Client: The target is lipoate--protein ligase from Thermoprotei: MVEGGSPLRIGIYEHKAPKGLIRVTVKVVDGVIEDIRIAGDFFIYPEDFVYELEQKLRGLKAEPAAIGRVVEDLFRSEHVESVGSSVDDFKTAIVSAVKEAGEVC

The starting antibody Fv, numbered sequentially along each chain, is: VH: QVQLQQSGPEDVKPGASVKISCKASGYSITDRQYSTNWVKQSPGKGLEWLAHIEYEDFTIYNPSLKSRATLTVDKSSSTVYLELRSLTSEDSSVYYCARLDFGSETTGMDYWGQGTTVTVSS VL: DIVMTQTPSSLPVSLGDQASISCRSSQSLLHLSGSNSLEWYLQKPGQSPKLLIYKVSNRASGVPDRFSGSGSGTDFTLKISRVEAEDLGIYYCFQGRQLPQTFGAGTKLELK

The two are predicted to dock like this:
């Protein structure tokens, strides 16, 4: 789908963490994360952390290094507690969804 | 018990709009494990995925809708709405809402509403 | 769009027969994770569709073990080892790999 002269790319990835599923849907326009949704049956505290992560990722370059840095920084600064998943699980899920969006030639 | 209760049948004329409700009970429609899909079933044409909404307002629409649809959520009533505008006879169908489960134990549309029949006739 | 081609369109059976339904996708359903986004649904007359199988081969809750799914990539099969009267209806395959998500045209399982 094309809006404003640049095509909208959508990536979807389901990452199985030791306990729970992390499903990421990402909308990418011009190499930038236009919108992102992180869904699944994972357990994470504080309850609004995932919302804050989604907000921080909106507008970010859709690149593994930039994404990894934001995810790691936010996990650390928000004193995140997760059960059966880790910062690496979330990084993998998000980066892989972005790669899926980019694989549309 | 998980249940999706849809609004009743609609009889409308070409060019009109309809707004179909889907009230969820037995789970939270704001839970990140669950989202809502809408599926159309035309006579003799099977099933067509229409649209998806998760959490508050993250939406994805089938291009076949040609920007004629809007999904909204009323969290206080646990109700998802599908509005279809500029209806033609090709929109005469049964419309289903379905809960999409993103769980590690079950993935898919595991609970469906009873369907809402929309009839567009001149 | 990924086209899902089901065969046969109609499958007449006798109770107790084995039944086999094919679903082929126009593009691979394989994710980077190694899973395939392929589901099977059954719609009995006058009812809403019901999830039978997700991720190719996993039975949904309450689905009898006479139902089995298999396949990978572009070729998928649903088998019913011994058809019972409650199994009659229309079977749809569904792909969640690529937007728009799409269904097959359906296979009607009916008595001879």
């Amino acid at each position: 789908m094309v809006e404003g002269g640049s095509p909208l790319r959508i990536g979807i990835y389901e990452h199985k963490a030791p306990k729970g599923l992390i499903r990421v849907t990402v909308k990418v326009v011009d190499g930038v994360i236009e919108d992102i949704r992180i869904a699944g049956d994972f357990f994470i505290y504080p309850e609004d952390f995932v919302y804050e992560l989604e907000q921080k990722l909106r507008g970010l370059k859709a690149e593994p290094a930039a994404i990894g840095r934001v995810v790691e920084d936010l996990f650390r600064s928000e004193h995140v507690e997760s059960v059966g998943s880790s910062v690496d699980d979330f990084k993998t899920a998000i980066v892989s969804a972005v790669k899926e969006a980019g694989e549309v030639c | 018990q998980v249940q999706l209760q849809q609004s009743g049948p609609e009889d409308v004329k070409p060019g009109a709009s309809v707004k179909i409700s889907c009230k969820a009970s037995g789970y939270s429609i704001t839970d990140r494990q669950y989202s809502t899909n809408w599926v159309k079933q035309s006579p003799g044409k099977g099933l067509e995925w229409l649209a998806h909404i998760e959490y508050e307002d993250f939406t994805i629409y089938n291009p076949s809708l040609k920007s004629r649809a809007t999904l909204t959520v009323d969290k206080s009533s646990s109700t998802v709405y599908l509005e279809l505008r500029s209806l033609t006879s090709e929109d005469s169908s049964v419309y289903y809402c379905a809960r999409l489960d993103f769980g590690s134990e079950t993935t898919g549309m595991d609970y469906w509403g009873q369907g809402t029949t929309v009839t567009v006739s001149s | 769009d990924i086209v899902m081609t089901q065969t046969p369109s109609s499958l007449p059976v006798s109770l107790g027969d084995q039944a086999s339904i094919s679903c082929r996708s126009s593009q691979s359903l394989l994710h980077l994770s190694g899973s395939n986004s392929l589901e099977w649904y059954l719609q009995k007359p006058g009812q809403s569709p019901k999830l039978l199988i997700y991720k190719v081969s996993n039975r949904a809750s309450g689905v009898p073990d006479r139902f089995s799914g298999s396949g990978s990539g572009t070729d998928f099969t649903l088998k019913i080892s011994r058809v019972e009267a409650e199994d009659l209806g229309i079977y749809y395959c569904f792909q969640g790999r690529q937007l728009p998500q799409t269904f097959g045209a359906g296979t009607k399982l009916e008595l001879k």

Consultant: Every structure here, and every gain, loss or tie, is computed rather than measured.

Client: The first design puts tyrosine in place of heavy Phe58, which lies against target Thr25, Lys27, Asp35, Ile36 and Arg37. Is predicted binding increased, decreased or unchanged?

Consultant: Greatly decreased, so the starting design remains our reference. Tyrosine keeps target Asp35, Ile36 and Arg37 but loses Thr25 and Lys27. Its added hydroxyl probably shifts the ring out of a close fit on these strands.

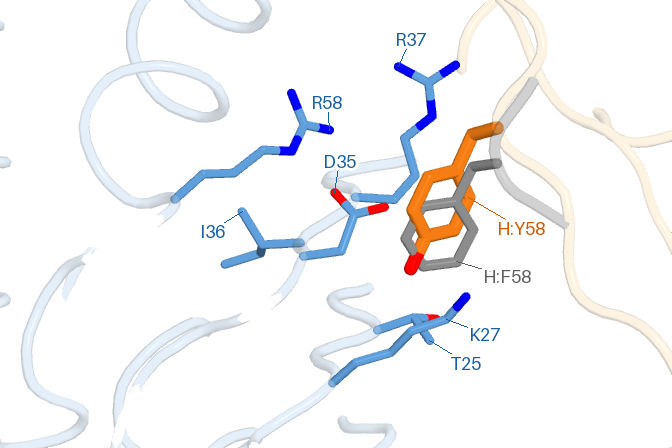
Tyrosine (orange) in place of heavy Phe58 (gray), with target residues in blue, including Thr25, Lys27, Asp35 and Arg37. Here and below, any dashes link polar atoms that lie close in one sampled model; the description keeps to bonds found in a majority of the models.

Client: Heavy Glu54 rests against target Arg37. Would a design with leucine in its place outcompete the reference?

Consultant: No, it is predicted to lose badly. Leucine touches target Arg37 and Ala39, and heavy Asp57 gains a salt bridge to that arginine, but heavy Gln33 loses its backbone hydrogen bond to target Gly40. An acid likely suits this spot beside a positive charge better than a hydrocarbon does.

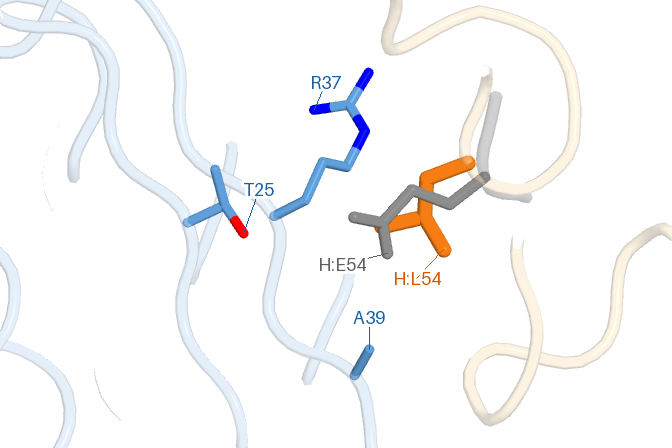
Leucine in place of heavy Glu54, with target Thr25, Arg37 and Ala39.

Client: Would asparagine in place of light Ser33, which touches target Tyr13, strengthen the grip?

Consultant: Yes, modelled binding strengthens, and this becomes the reference. Asparagine stays against target Tyr13 and adds a hydrogen bond to the backbone of Glu14. The longer amide seems to span a gap that serine cannot.

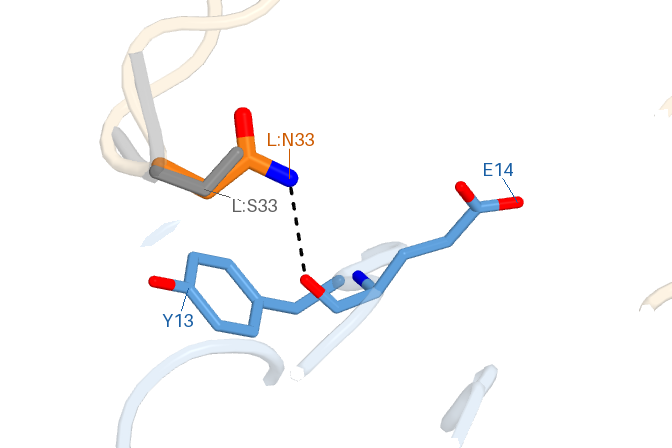
Asparagine in place of light Ser33, with target Tyr13 and Glu14.

Client: Choose a label for arginine in place of heavy Tyr55, which only grazes target Arg37: beneficial, detrimental or neutral.

Consultant: Detrimental, by prediction. Arginine forms a salt bridge with target Glu54 but sits near the like charge of target Arg37. That residue trades its salt bridge with heavy Glu54 for one with heavy Asp57, and the backbone bond from heavy Gln33 to target Gly40 disappears. Repulsion and rearrangement may outweigh the gains.

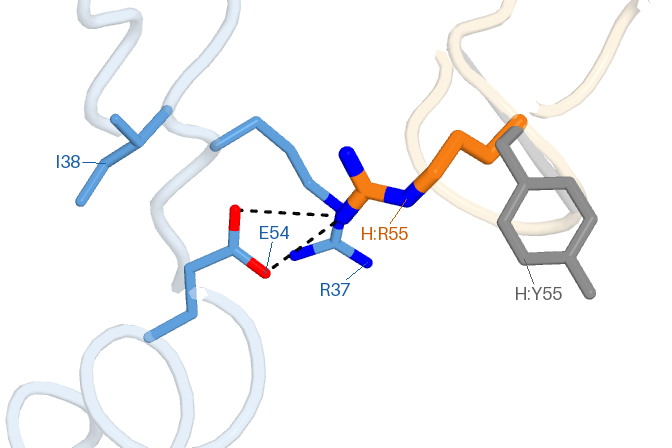
Arginine in place of heavy Tyr55, with target Arg37, Ile38 and Glu54.

Client: Heavy Phe102 sits on target Arg23 and Ala39. How would you classify binding with leucine in its place?

Consultant: Decreased, in the model. Leucine touches the same residues, but nearby heavy Ser104 loses its hydrogen bonds to target Asp41, even as heavy Glu105 gains a salt bridge to target Lys16. The flat ring may help position this binder loop.

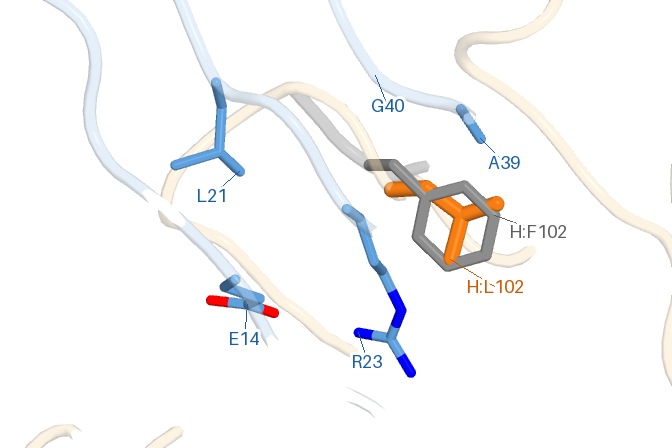
Leucine in place of heavy Phe102, with target Leu21, Arg23 and Ala39.

Client: Take aspartate in place of heavy Ser104, plus tyrosine in place of light Leu32. The serine touches target Gly20 and hydrogen-bonds to Asp41; the leucine meets target Glu100. Would this outcompete the reference?

Consultant: No, it is expected to lose. Aspartate gains a salt bridge to target Lys16 but bonds to Asp41 only through its own backbone. Tyrosine leaves target Glu100 for Tyr13 and a hydrogen bond to Glu103. Replacing a hydroxyl with an acid beside another acid could be costly, though neither swap can be blamed alone.

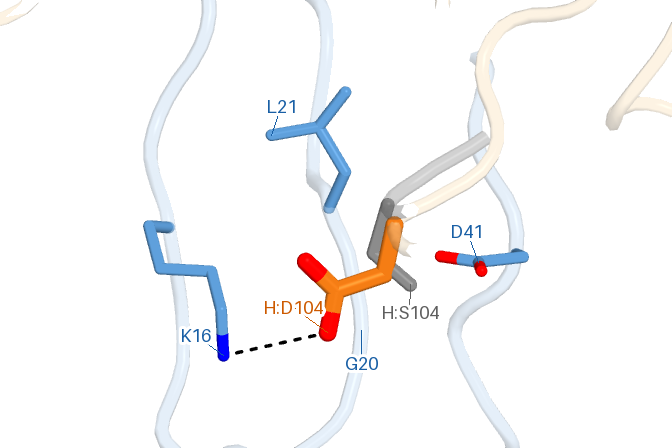
Aspartate in place of heavy Ser104, with target Lys16, Gly20 and Asp41.

Client: Would the grip strengthen with lysine in place of heavy Thr107, which skims target Glu14 and Leu21, and glycine in place of light Leu99, which leans on target Ile10?

Consultant: No, the predicted grip weakens. Neither new residue holds a lasting contact with the target, and heavy Ser104 slips off target Gly20. Losing the leucine's hydrophobic contact is a plausible cause, but the lysine may contribute.

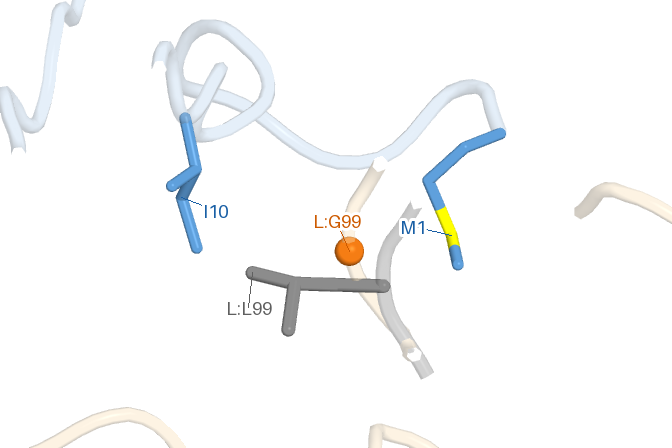
Glycine in place of light Leu99, with target Met1 and Ile10.

Client: Which label fits threonine in place of heavy Ser104, together with lysine in place of light Arg97? The serine contacts target Gly20 and Asp41, and the arginine forms a salt bridge with target Glu100.

Consultant: Beneficial, as computed, and both swaps join the reference. Threonine keeps the hydrogen bonds to target Asp41, touches Lys16 and bonds to the backbone of Leu21. Lysine preserves the salt bridge, while light His31 gains a hydrogen bond to target Glu100. Threonine's methyl may orient its hydroxyl well, but either swap could supply the gain.

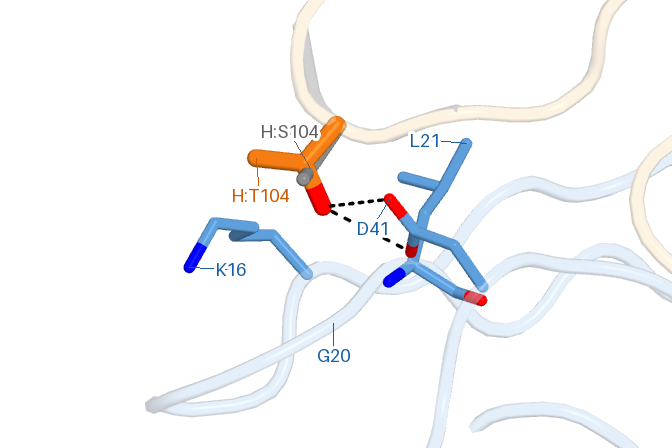
Threonine in place of heavy Ser104, with target Lys16, Gly20, Leu21 and Asp41.

Client: Heavy Ile60 lies against target Ile10. With leucine in its place, does binding increase, decrease or stay unchanged?

Consultant: Predicted binding increases, making this the reference. Leucine only brushes target Ile10, Thr25 and Lys27, and heavy Pro63 loses contact with target Met1. The contacts don't explain the improvement.

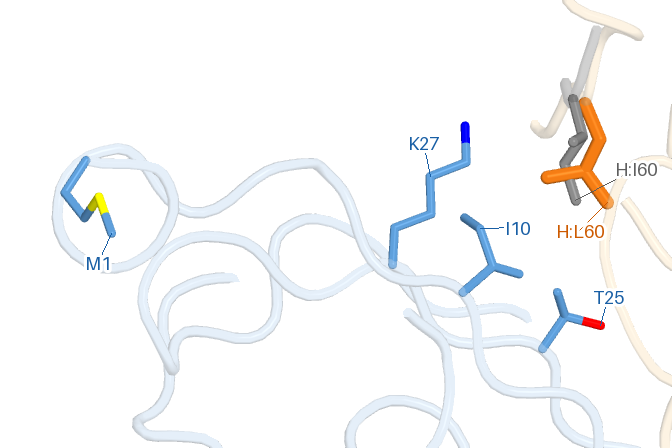
Leucine in place of heavy Ile60, with target Met1, Ile10, Thr25 and Lys27.

Client: Would tryptophan in place of heavy Phe102, the ring on target Arg23 and Ala39, outcompete the reference?

Consultant: No, the prediction has it losing. Tryptophan keeps target Arg23 but not Ala39, and heavy Thr104 loses its bond to target Leu21. Since smaller leucine also fares worse, this site seems matched to phenylalanine's size and shape.

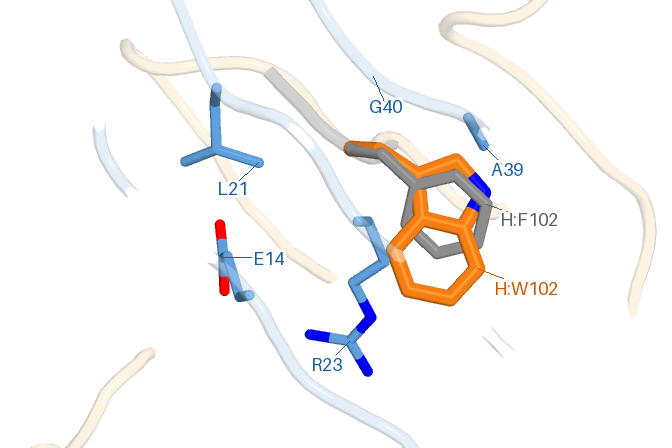
Tryptophan in place of heavy Phe102, with target Leu21, Arg23 and Ala39.

Client: Does phenylalanine in place of light Leu99, which contacts target Ile10, tighten the hold?

Consultant: No, the modelled hold weakens. The ring still reaches target Ile10, but light His31 loses its hydrogen bonds to target Glu100 and the Ile12 backbone. The rigid bulk may disturb the neighbouring binder loop.

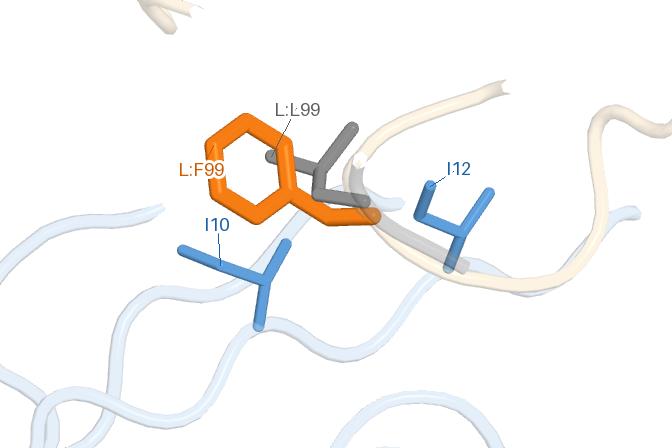
Phenylalanine in place of light Leu99, with target Ile10 and Ile12.

Client: And methionine in place of light Leu99, at that same contact with target Ile10: beneficial, detrimental or neutral?

Consultant: About neutral in the prediction, so leucine stays. Methionine touches target Ile10 and Ile12, and light His31 keeps its bonds. A flexible hydrophobic chain apparently fits where a ring does not, without offering a clear advantage.

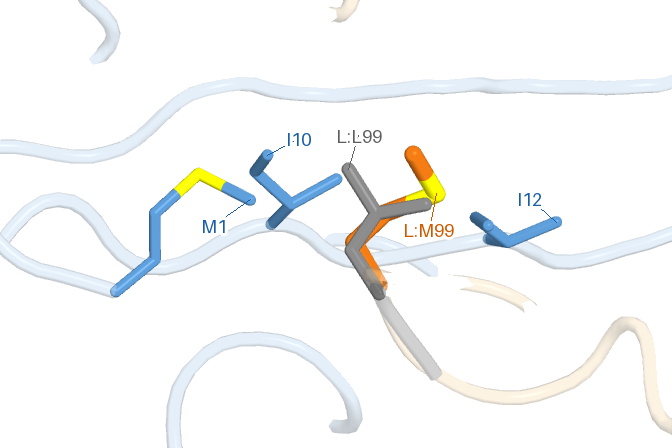
Methionine in place of light Leu99, with target Met1, Ile10 and Ile12.

Client: Heavy Arg32 forms a salt bridge with target Glu54 and hydrogen-bonds to the backbones of target Ile38 and Gly40. It also lies against target Val50 and, despite the like charge, Arg37. Classify binding with glycine in its place.

Consultant: Sharply decreased, as modelled. Glycine makes only glancing contact with target Arg37, Ala39 and Gly40, and heavy Gln33 lets go of target Gly40 and Asp41. Removing the side chain probably takes away an anchor, and glycine's flexibility may loosen the loop.

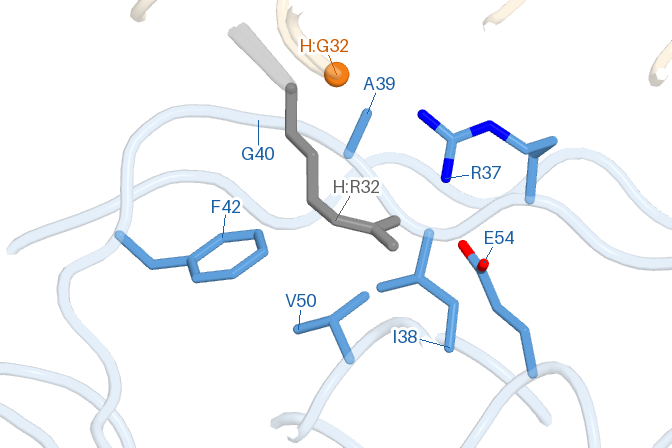
Glycine in place of heavy Arg32, with target Arg37, Ile38, Gly40, Val50 and Glu54.

Client: Consider histidine in place of heavy Phe58 and alanine in place of heavy Thr59. The ring covers target Thr25, Lys27 and Asp35 through Arg37; the threonine's backbone bonds to target Lys27. Would this design beat the reference?

Consultant: No, it is expected to lose by a wide margin. Histidine hydrogen-bonds to target Asp35 and touches Arg37 but gives up the rest of the patch, while alanine has no stable contact. The swaps aren't separated, though the tyrosine design also suggests that a more polar ring fits poorly here.

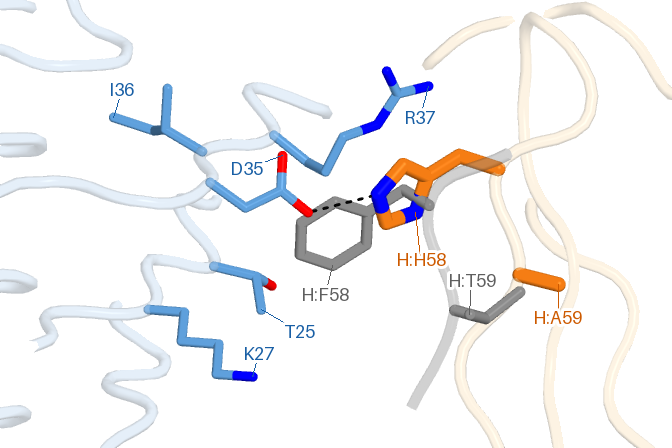
Histidine and alanine in place of heavy Phe58 and Thr59, with target Thr25, Lys27, Asp35, Ile36 and Arg37.

Client: Would the grip strengthen with alanine in place of heavy Arg32, which engages target Arg37, Ile38, Gly40, Val50 and Glu54?

Consultant: No, the computed grip is far weaker. Alanine retains only the backbone bond to target Gly40. Since it lacks glycine's flexibility and still fares badly, the arginine side chain itself is likely what matters.

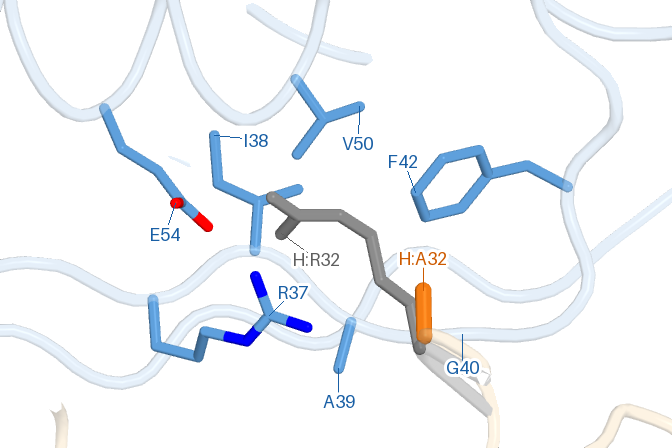
Alanine in place of heavy Arg32, with target Arg37, Ile38, Gly40, Val50 and Glu54.

Client: Which design is best overall?

Consultant: The one carrying light Asn33 and Lys97 with heavy Leu60 and Thr104. It is predicted to be far better than the start, with a confidently modelled interface: VH: QVQLQQSGPEDVKPGASVKISCKASGYSITDRQYSTNWVKQSPGKGLEWLAHIEYEDFTLYNPSLKSRATLTVDKSSSTVYLELRSLTSEDSSVYYCARLDFGTETTGMDYWGQGTTVTVSS VL: DIVMTQTPSSLPVSLGDQASISCRSSQSLLHLNGSNSLEWYLQKPGQSPKLLIYKVSNRASGVPDRFSGSGSGTDFTLKISRVEAEDLGIYYCFQGKQLPQTFGAGTKLELK

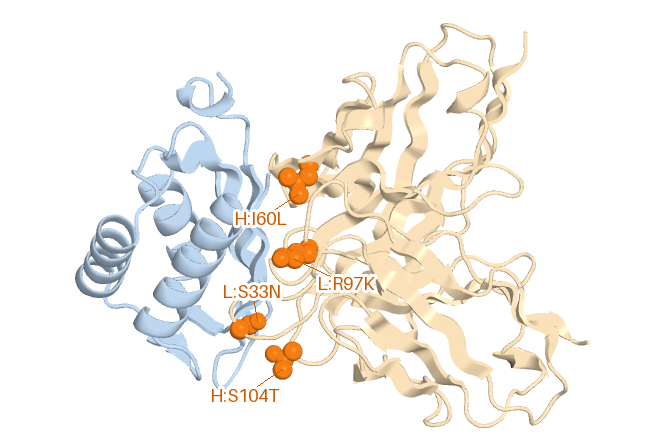
The final complex, with the target pale blue, the binder pale orange and side chains that differ from the start as orange spheres.

Client: What does this target want from a binder?

Consultant: The predictions most strongly favor keeping the group around target Arg37: heavy Arg32 reaching to target Glu54, heavy Phe58 lying across the strands, and an acid at heavy position 54. They also favor heavy Phe102 against target Arg23 and Ala39, and a hydroxyl at heavy 104 for target Asp41, although threonine's gain appears only alongside light Lys97. Leucine is preferred at heavy 60, for unclear reasons.

On the light chain, they favor asparagine at 33 to reach the backbone of target Glu14, and leucine or methionine at 99 against target Ile10. Light Lys97 faces an acidic helical patch, pairing with target Glu103 in the final model.

They argue against shrinking heavy Arg32, making the heavy Phe58 ring more polar, removing the charge of heavy Glu54, adding a positive charge at heavy 55, resizing heavy Phe102, or putting a bulky ring at light 99.